Designing a minibinder against an aminoacyl-tRNA synthetase domain

The target is an aminoacyl-tRNA synthetase class I anticodon-binding domain-containing protein from Eubacteriales.

Target sequence: MVDFFEEMPEYDVEMFVHKKMKTTFESSLEVLTEVRPILEAQDDFSVENLNTVIMEYIQNKGIKNGQGLWPLRTATSGKQNTPCGAYEIMHIIGKNETLKRIDISIDMLKKAIG

Starting binder sequence: SISIIMTIKIIIATIEDIIEYLKDLKKILKKGKKSKEDKQDIIAIVEMIAALTLKLYLSVNLLIRKVKEYLNQ

Here is the predicted structure of the unmutated complex.
Amino acid sequence: MVDFFEEMPEYDVEMFVHKKMKTTFESSLEVLTEVRPILEAQDDFSVENLNTVIMEYIQNKGIKNGQGLWPLRTATSGKQNTPCGAYEIMHIIGKNETLKRIDISIDMLKKAIG
Amino acid sequence: SISIIMTIKIIIATIEDIIEYLKDLKKILKKGKKSKEDKQDIIAIVEMIAALTLKLYLSVNLLIRKVKEYLNQ
């Protein structure tokens, strides 16, 4: 099911929290808030450039890959399961839609925290 | 632009994460009865391993490019 490429589905904010990915509402909000300006600064949304900027962020923040990539995948797809990872999704939906979906997710996470 | 050393560190961390996820997957698959949460975890872990496989591929290609540039100076 890939309809999320065309339109952001409605989804449960609890999807951001995953024990095996070691994510929480707070860590997901922090990652999305910090990644948003990094992505906003990019003109090149190729999977190669997205990997370059996001892998540097994850390394510099000192977090595990799942802690960074799971919130990004969730925010950009709104799905529990996806056929591809965050970079491919962001490449397909493009910069403006990516930032819009991240903003929706940031708002959802802020409301969940409370 | 990131350095050769930082690229190597990122590759190592990615491999370590894949190994940890594979160990998690093996542990869940060895259980007799699997909960609904276990089934969701299996799918999420496999999808994350696939995502990290792409990350690893892209990062190794970046490393190759950076090493070639260094050697051509």
């Amino acid at each position: 099911m890939v309809d999320f490429f065309e339109e952001m589905p409605e989804y449960d904010v609890e999807m951001f929290v995953h024990k095996k990915m070691k994510t929480t509402f707070e860590s997901s909000l922090e990652v999305l808030t910090e990644v948003r300006p990094i992505l906003e600064a990019q003109d090149d949304f190729s999977v190669e450039n997205l990997n370059t900027v996001i892998m540097e962020y994850i390394q510099n923040k000192g977090i595990k890959n799942g802690q960074g990539l799971w919130p990004l995948r969730t925010a950009t797809s709104g799905k529990q399961n996806t056929p591809c990872g965050a970079y491919e999704i962001m490449h397909i939906i493009g910069k403006n839609e990516t930032l819009k979906r991240i903003d929706i997710s940031i708002d959802m996470l802020k409301k969940a925290i409370g | 632009s990131i350095s050769i050393i930082m690229t190597i560190k990122i590759i190592i961390a990615t491999i370590e994460d894949i190994i940890e996820y594979l160990k998690d997957l093996k542990k869940i698959l060895k259980k007799g009865k699997k909960s609904k949460e276990d089934k969701q975890d299996i799918i999420a872990i496999v999808e994350m391993i696939a995502a990290l496989t792409l990350k690893l591929y892209l990062s190794v290609n970046l490393l190759i490019r950076k090493v070639k540039e260094y050697l051509n100076q």

All structures and outcomes here are computed predictions, and none has been checked by experiment.

Problem: Each variant is compared with its parent, the best design so far, here the starting binder. In its first helix, Ile10 rests on target Met55 and Gln59, while Asp17 forms a salt bridge with target Lys64 and hydrogen bonds to Asn65. Quick check on I10N with D17W: predicted gain, loss, or wash?

Solution: A large loss. The variant has no reliable predicted binding position. Shrinking a nonpolar contact and replacing a charged anchor with a bulky ring could each be responsible.

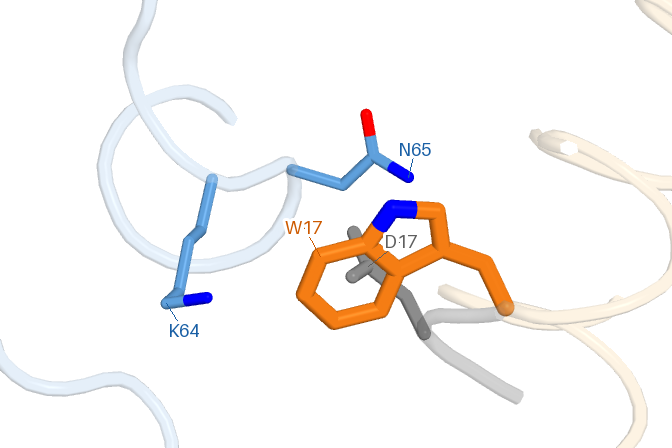
D17W beside target Lys64 and Asn65, with the old side chain in gray, the new one in orange and target residues in blue. Dashes in these pictures mark polar contacts in a single prediction; the text follows the consensus of the predictions, so the two can differ.

Problem: Binder Glu20 forms salt bridges with target Lys22 and Lys64, and Glu37 grazes target Lys19. Do E20T and E37R improve predicted recognition of the target?

Solution: No, it worsens. Neither new residue keeps a steady contact. Both changes remove negative charge near target lysines, which probably weakens the attraction.

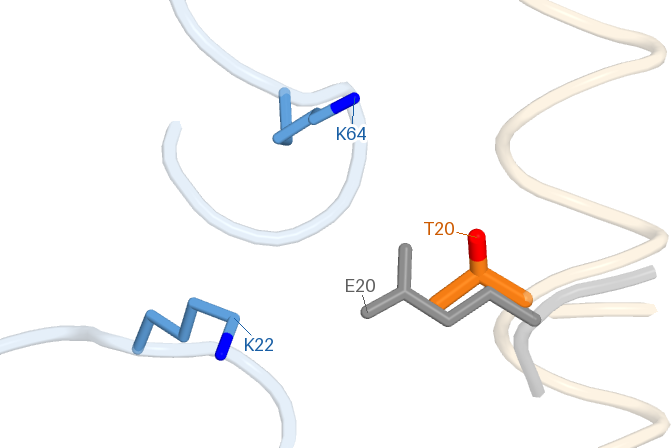
E20T with target Lys22 and Lys64.

Problem: In the binder's second helix, Ile45 lies against target Lys20 and Ser59 hydrogen bonds to target Asn51. If I45V and S59G were made, would you expect a stronger or weaker binder?

Solution: Weaker, by prediction. Val45 still reaches Lys20, but Gly59 loses the hydrogen bond. Glycine also tends to destabilize helices, though the smaller valine may share the blame.

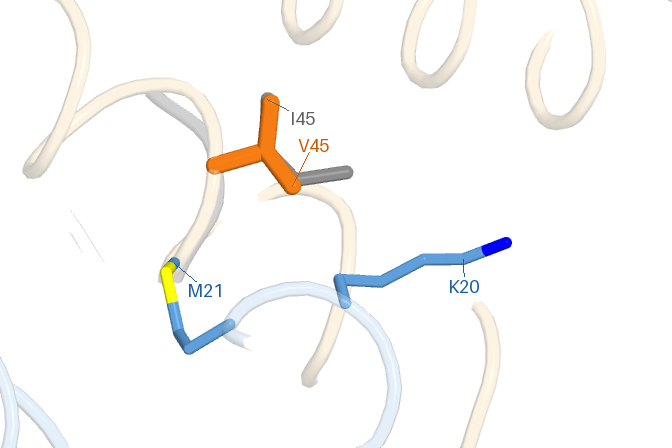
I45V with target Lys20 and Met21.

Problem: Binder Tyr21 sits against target Met21, and Ala51 only brushes target Gly85. If the binder carried Y21F and A51Q, would its predicted binding get stronger?

Solution: Yes, it would. Phe21 keeps the Met21 contact, and Gln51 settles against Gly85. A ring without a hydroxyl may suit the methionine, and the longer glutamine may fill a gap, but their contributions cannot be separated. This variant becomes the parent.

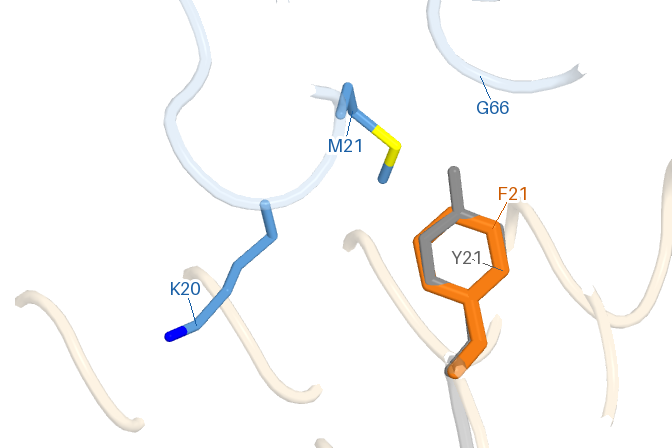
Y21F with target Lys20, Met21 and Gly66.

Problem: Binder Ala13 lightly touches target Gln59 and Asn65, while Thr53 has no steady contact. Compared with the parent, does the version with A13N and T53I have improved predicted binding?

Solution: No, it is about on a par. Asn13 gains a hydrogen bond to Gln59, and Ile53 makes no lasting contact. The new bond may merely replace one to water. The parent stays.

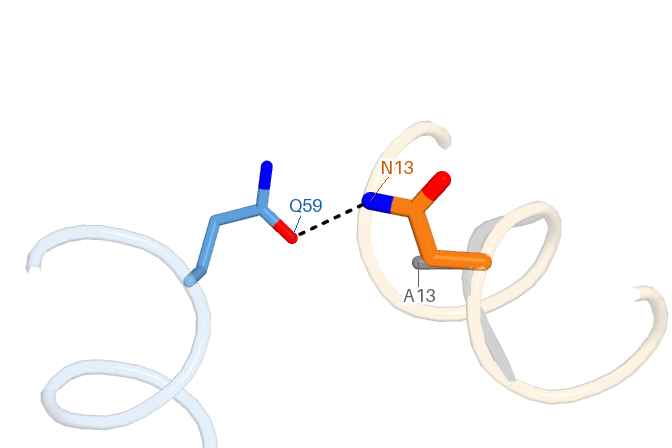
A13N with target Gln59.

Problem: Binder Met48 nestles among target Met21, Gly66, Leu69 and Trp70, and Gln51 lies against target Gly85. Are M48V and Q51N together a predicted gain, loss, or wash?

Solution: A large loss, with no dependable placement on the target. Both side chains get shorter. Valine probably cannot fill the nonpolar pocket that flexible methionine reaches into, and asparagine may fit less well beside Gly85.

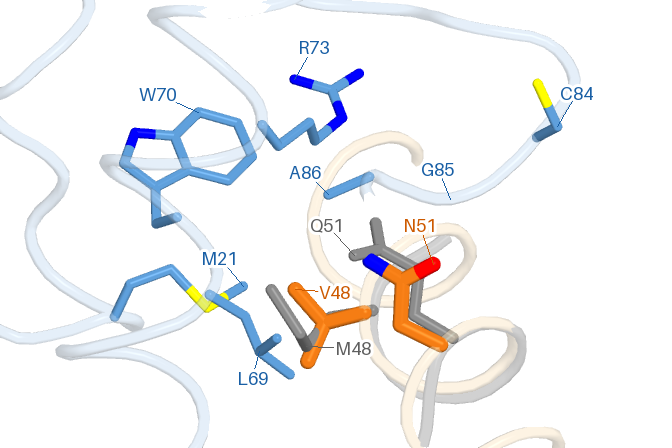
M48V and Q51N with target Met21, Leu69, Trp70, Arg73 and Gly85.

Problem: Binder Phe21 contacts target Met21, and Gln51 contacts target Gly85. Do F21Y and Q51K confer better predicted recognition?

Solution: No, it becomes much worse. Tyr21 still meets Met21, but Lys51, lying against Gly85 and Arg73, brings its positive charge close to the arginine's. Binder Asp17 gains packing against Lys64, while Met48 loses Trp70 and Ser59 loses its bond to Asn51. Since the starting binder already had Tyr21, charge repulsion at position 51 is the likelier cause.

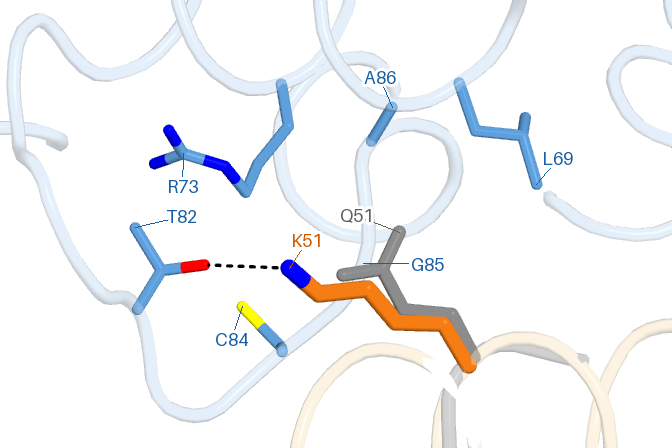
Q51K with target Leu69, Arg73 and Gly85.

Problem: Binder Asp24 just reaches target Lys20, and Met48 fills the pocket at target Met21, Gly66, Leu69 and Trp70. With D24Q and M48K, would you expect a stronger or weaker binder?

Solution: Much weaker, in the prediction, and no convincing complex forms. Lysine is about as long as methionine, but burying its charge in a nonpolar pocket is probably costly. Losing the acid near Lys20 may add to this.

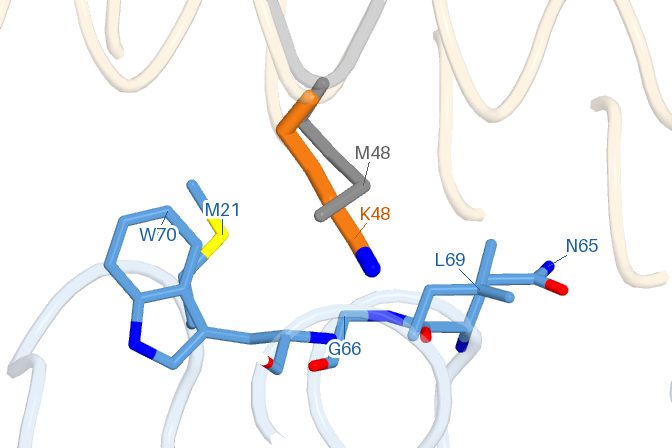
M48K laid onto the earlier design's pose, with target Met21, Gly66, Leu69 and Trp70.

Problem: Binder Ile45 leans on target Lys20, and Ser59 hydrogen bonds to target Asn51. If the binder carried I45F and S59E, would its modelled binding strengthen?

Solution: No, it would weaken greatly. Phe45 retains Lys20, while Glu59 trades the hydrogen bond for contact with target Met55. Binder Asp41 also loses its packing against Lys20, and Met48 loses Gly66. The larger side chains may push the helix out of place. Both replacements tried for Ser59 give up the Asn51 bond, suggesting that it matters.

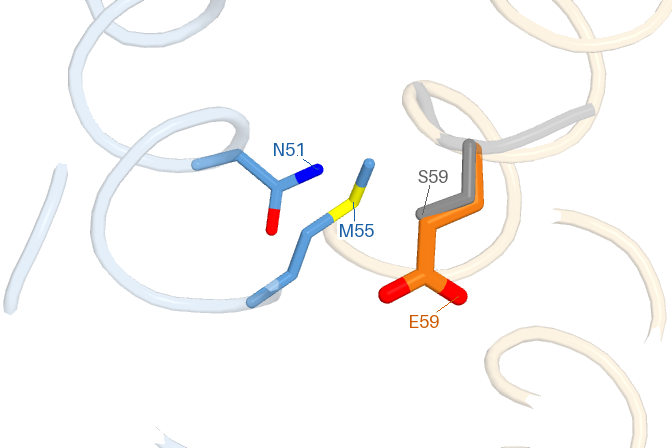
S59E with target Asn51 and Met55.

Problem: Binder Asp41 rests against target Lys20, and Gln51 against target Gly85. Relative to the parent, do D41Y and Q51N improve predicted binding?

Solution: No, it declines sharply. Tyr41 spreads across target His18, Lys19 and Lys20, and Asn51 still touches Gly85, so the contacts alone do not explain the drop. Removing an acid beside lysines may hurt, as may shortening residue 51.

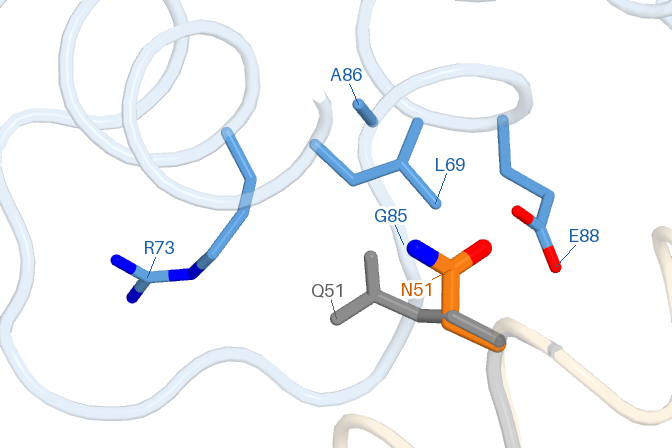
Q51N with target Leu69, Arg73, Gly85, Ala86 and Glu88.

Problem: Binder Asp17 pairs with target Lys64 and hydrogen bonds to the side chain and backbone of Asn65, which binder Leu52 also touches. Quick check on D17A with L52E: predicted gain, loss, or wash?

Solution: A large loss, leaving the binder's position uncertain. Alanine can make none of aspartate's side-chain bonds, and glutamate puts a charge where a nonpolar side chain sat. Either could disrupt the hold on Asn65.

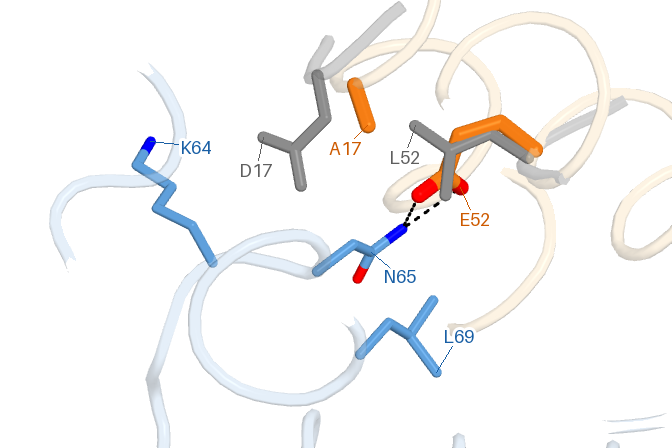
L52E and D17A with target Lys64, Asn65 and Leu69.

Problem: Binder Thr14 skims target Asn65, and Glu47 lies against and hydrogen bonds to target Asn81. Do T14Y and E47Y improve predicted recognition?

Solution: No, it worsens, despite new contacts. Tyr14 bonds to target Asn51 and touches Met55 and Asn65, while Tyr47 leaves Asn81 for Arg73 and the Cys84 backbone. Binder Gln51 bonds to the Gly85 backbone, and Lys55 reaches Leu69 and Tyr87. However, binder Ile43 loses Asn81, and Met48 loses Gly66 and Trp70. The rings seem to gain their contacts at the expense of the existing fit.

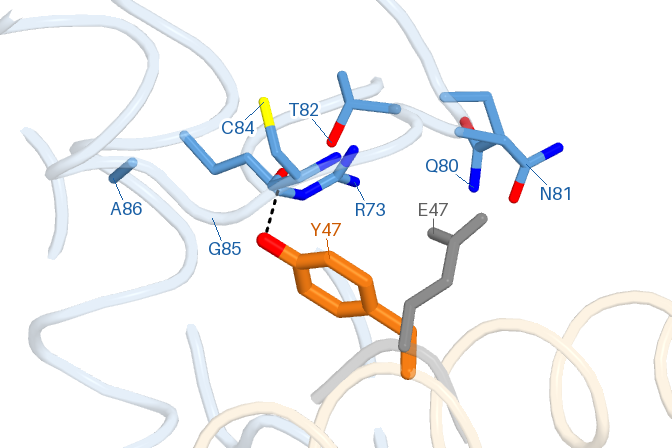
E47Y with target Arg73, Asn81, Thr82 and Cys84.

Problem: Binder Phe21 lies on target Met21, and Leu52 on target Asn65. If F21K and L52H were made, would you expect a stronger or weaker binder?

Solution: Far weaker, by prediction, with no trustworthy binding position. Both changes put polar groups in place of nonpolar ones close to binder Met48, which probably spoils the packing around it.

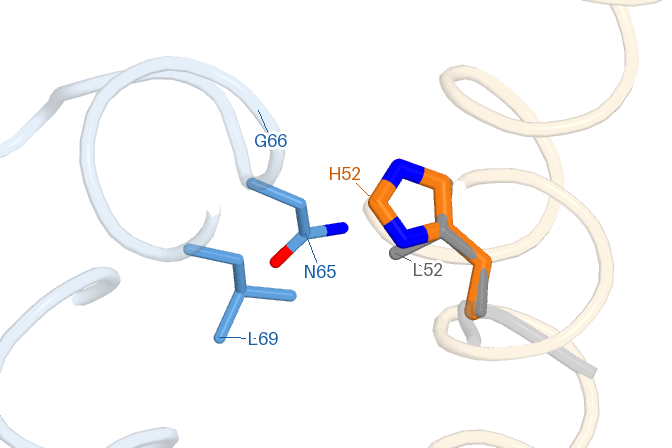
L52H with target Asn65, Gly66 and Leu69.

Problem: Binder Met6 rests on target Gln59, while Ile64 has no stable target contact. If the binder carried M6T and I64E, would predicted binding get stronger?

Solution: No, it would stay about the same. Thr6 only grazes Gln59, Glu64 makes no steady contact, and binder Gln51 picks up Leu69. These peripheral positions appear tolerant. The parent is kept.

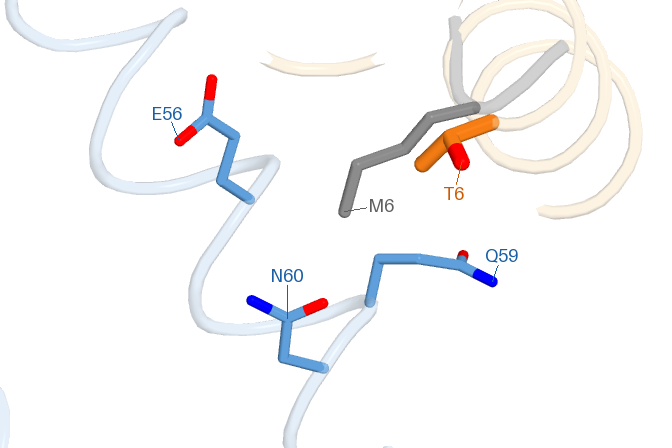
M6T with target Glu56, Gln59 and Asn60.

Problem: Binder Asp17 holds target Lys64 by a salt bridge and Asn65 by hydrogen bonds, and Leu52 also meets Asn65. Against the parent, does the version with D17N and L52V show improved predicted binding?

Solution: No, it declines steeply. Asn17 keeps the hydrogen bonds and Val52 still touches Asn65, but the salt bridge is gone. Binder Gln51 gains Leu69 and Ala86, while Met6 loses Gln59, Glu20 loses Lys22 and Leu54 loses Glu88. Every variant lacking Asp17 fares badly, suggesting that its charge matters, although each carries a second change.

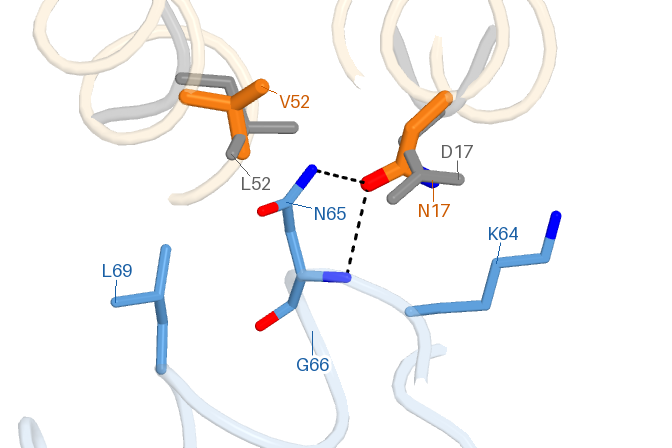
D17N and L52V with target Lys64, Asn65, Gly66 and Leu69.

Problem: Binder Ala13 brushes target Gln59 and Asn65, while Lys55 lies against target Met55 and Asn65 and hydrogen bonds to the latter. Are A13N and K55S together a predicted gain, loss, or wash?

Solution: A large gain, and this variant becomes the parent. Asn13 hydrogen bonds to Gln59, and Ser55 to target Asn51. Binder Lys9 now reaches Gln59, Gln51 reaches Leu69 and Leu62 reaches Thr52. Replacing a long, charged side chain with a small one may let the helices seat better. A13N made little difference alongside T53I, which points toward K55S, but that change is never tested alone.

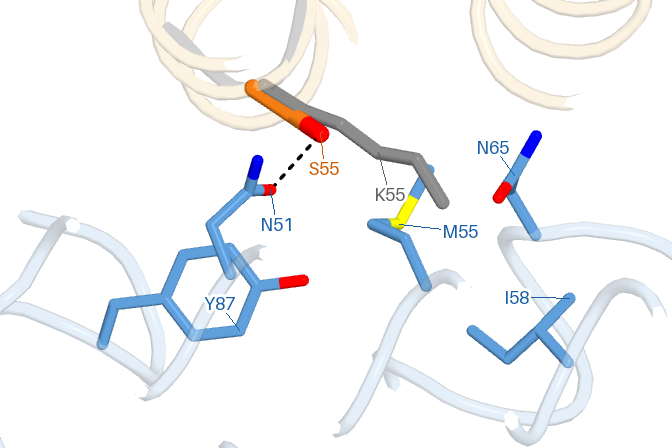
K55S with target Asn51, Met55, Ile58, Asn65 and Tyr87.

The best design overall carries A13N, Y21F, A51Q and K55S. It is predicted to bind far better than the starting binder, with a confidently modelled interface.

Final binder sequence: SISIIMTIKIIINTIEDIIEFLKDLKKILKKGKKSKEDKQDIIAIVEMIAQLTLSLYLSVNLLIRKVKEYLNQ

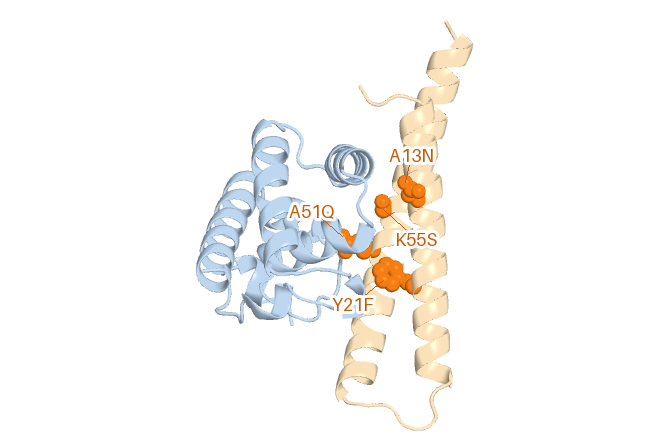
The final complex, with the target in pale blue, the binder in pale orange and side chains that differ from the start as orange spheres.

What does this target want from a binder? Because the changes come in pairs, the lessons for single positions are inferences. The predictions favor a nonpolar center, with Met48 in the pocket formed by target Met21, Gly66, Leu69 and Trp70, flanked by Phe21 and Leu52. Binder Ile10 on target Met55 and Ile45 on target Lys20 extend the packing. Acidic side chains are favored opposite the target's lysines, especially Asp17 at Lys64 and Asn65, supported by Glu20 and Asp41.

Elsewhere the predictions favor polar residues of the right length: glutamine at binder position 51 beside target Gly85, glutamate at 47 beside Asn81, and small serines at 55 and 59 bonding to target Asn51. Asparagine at 13 can bond to target Gln59, while positions 6, 53 and 64 appear forgiving.

They disfavor shortening or charging Met48, placing polar groups in the nonpolar residues' places at 21 and 52, removing the acids, and putting a positive charge near target Arg73. Bulky rings at binder positions 14, 41, 45 and 47 appear only in variants predicted to bind worse, even where they add contacts.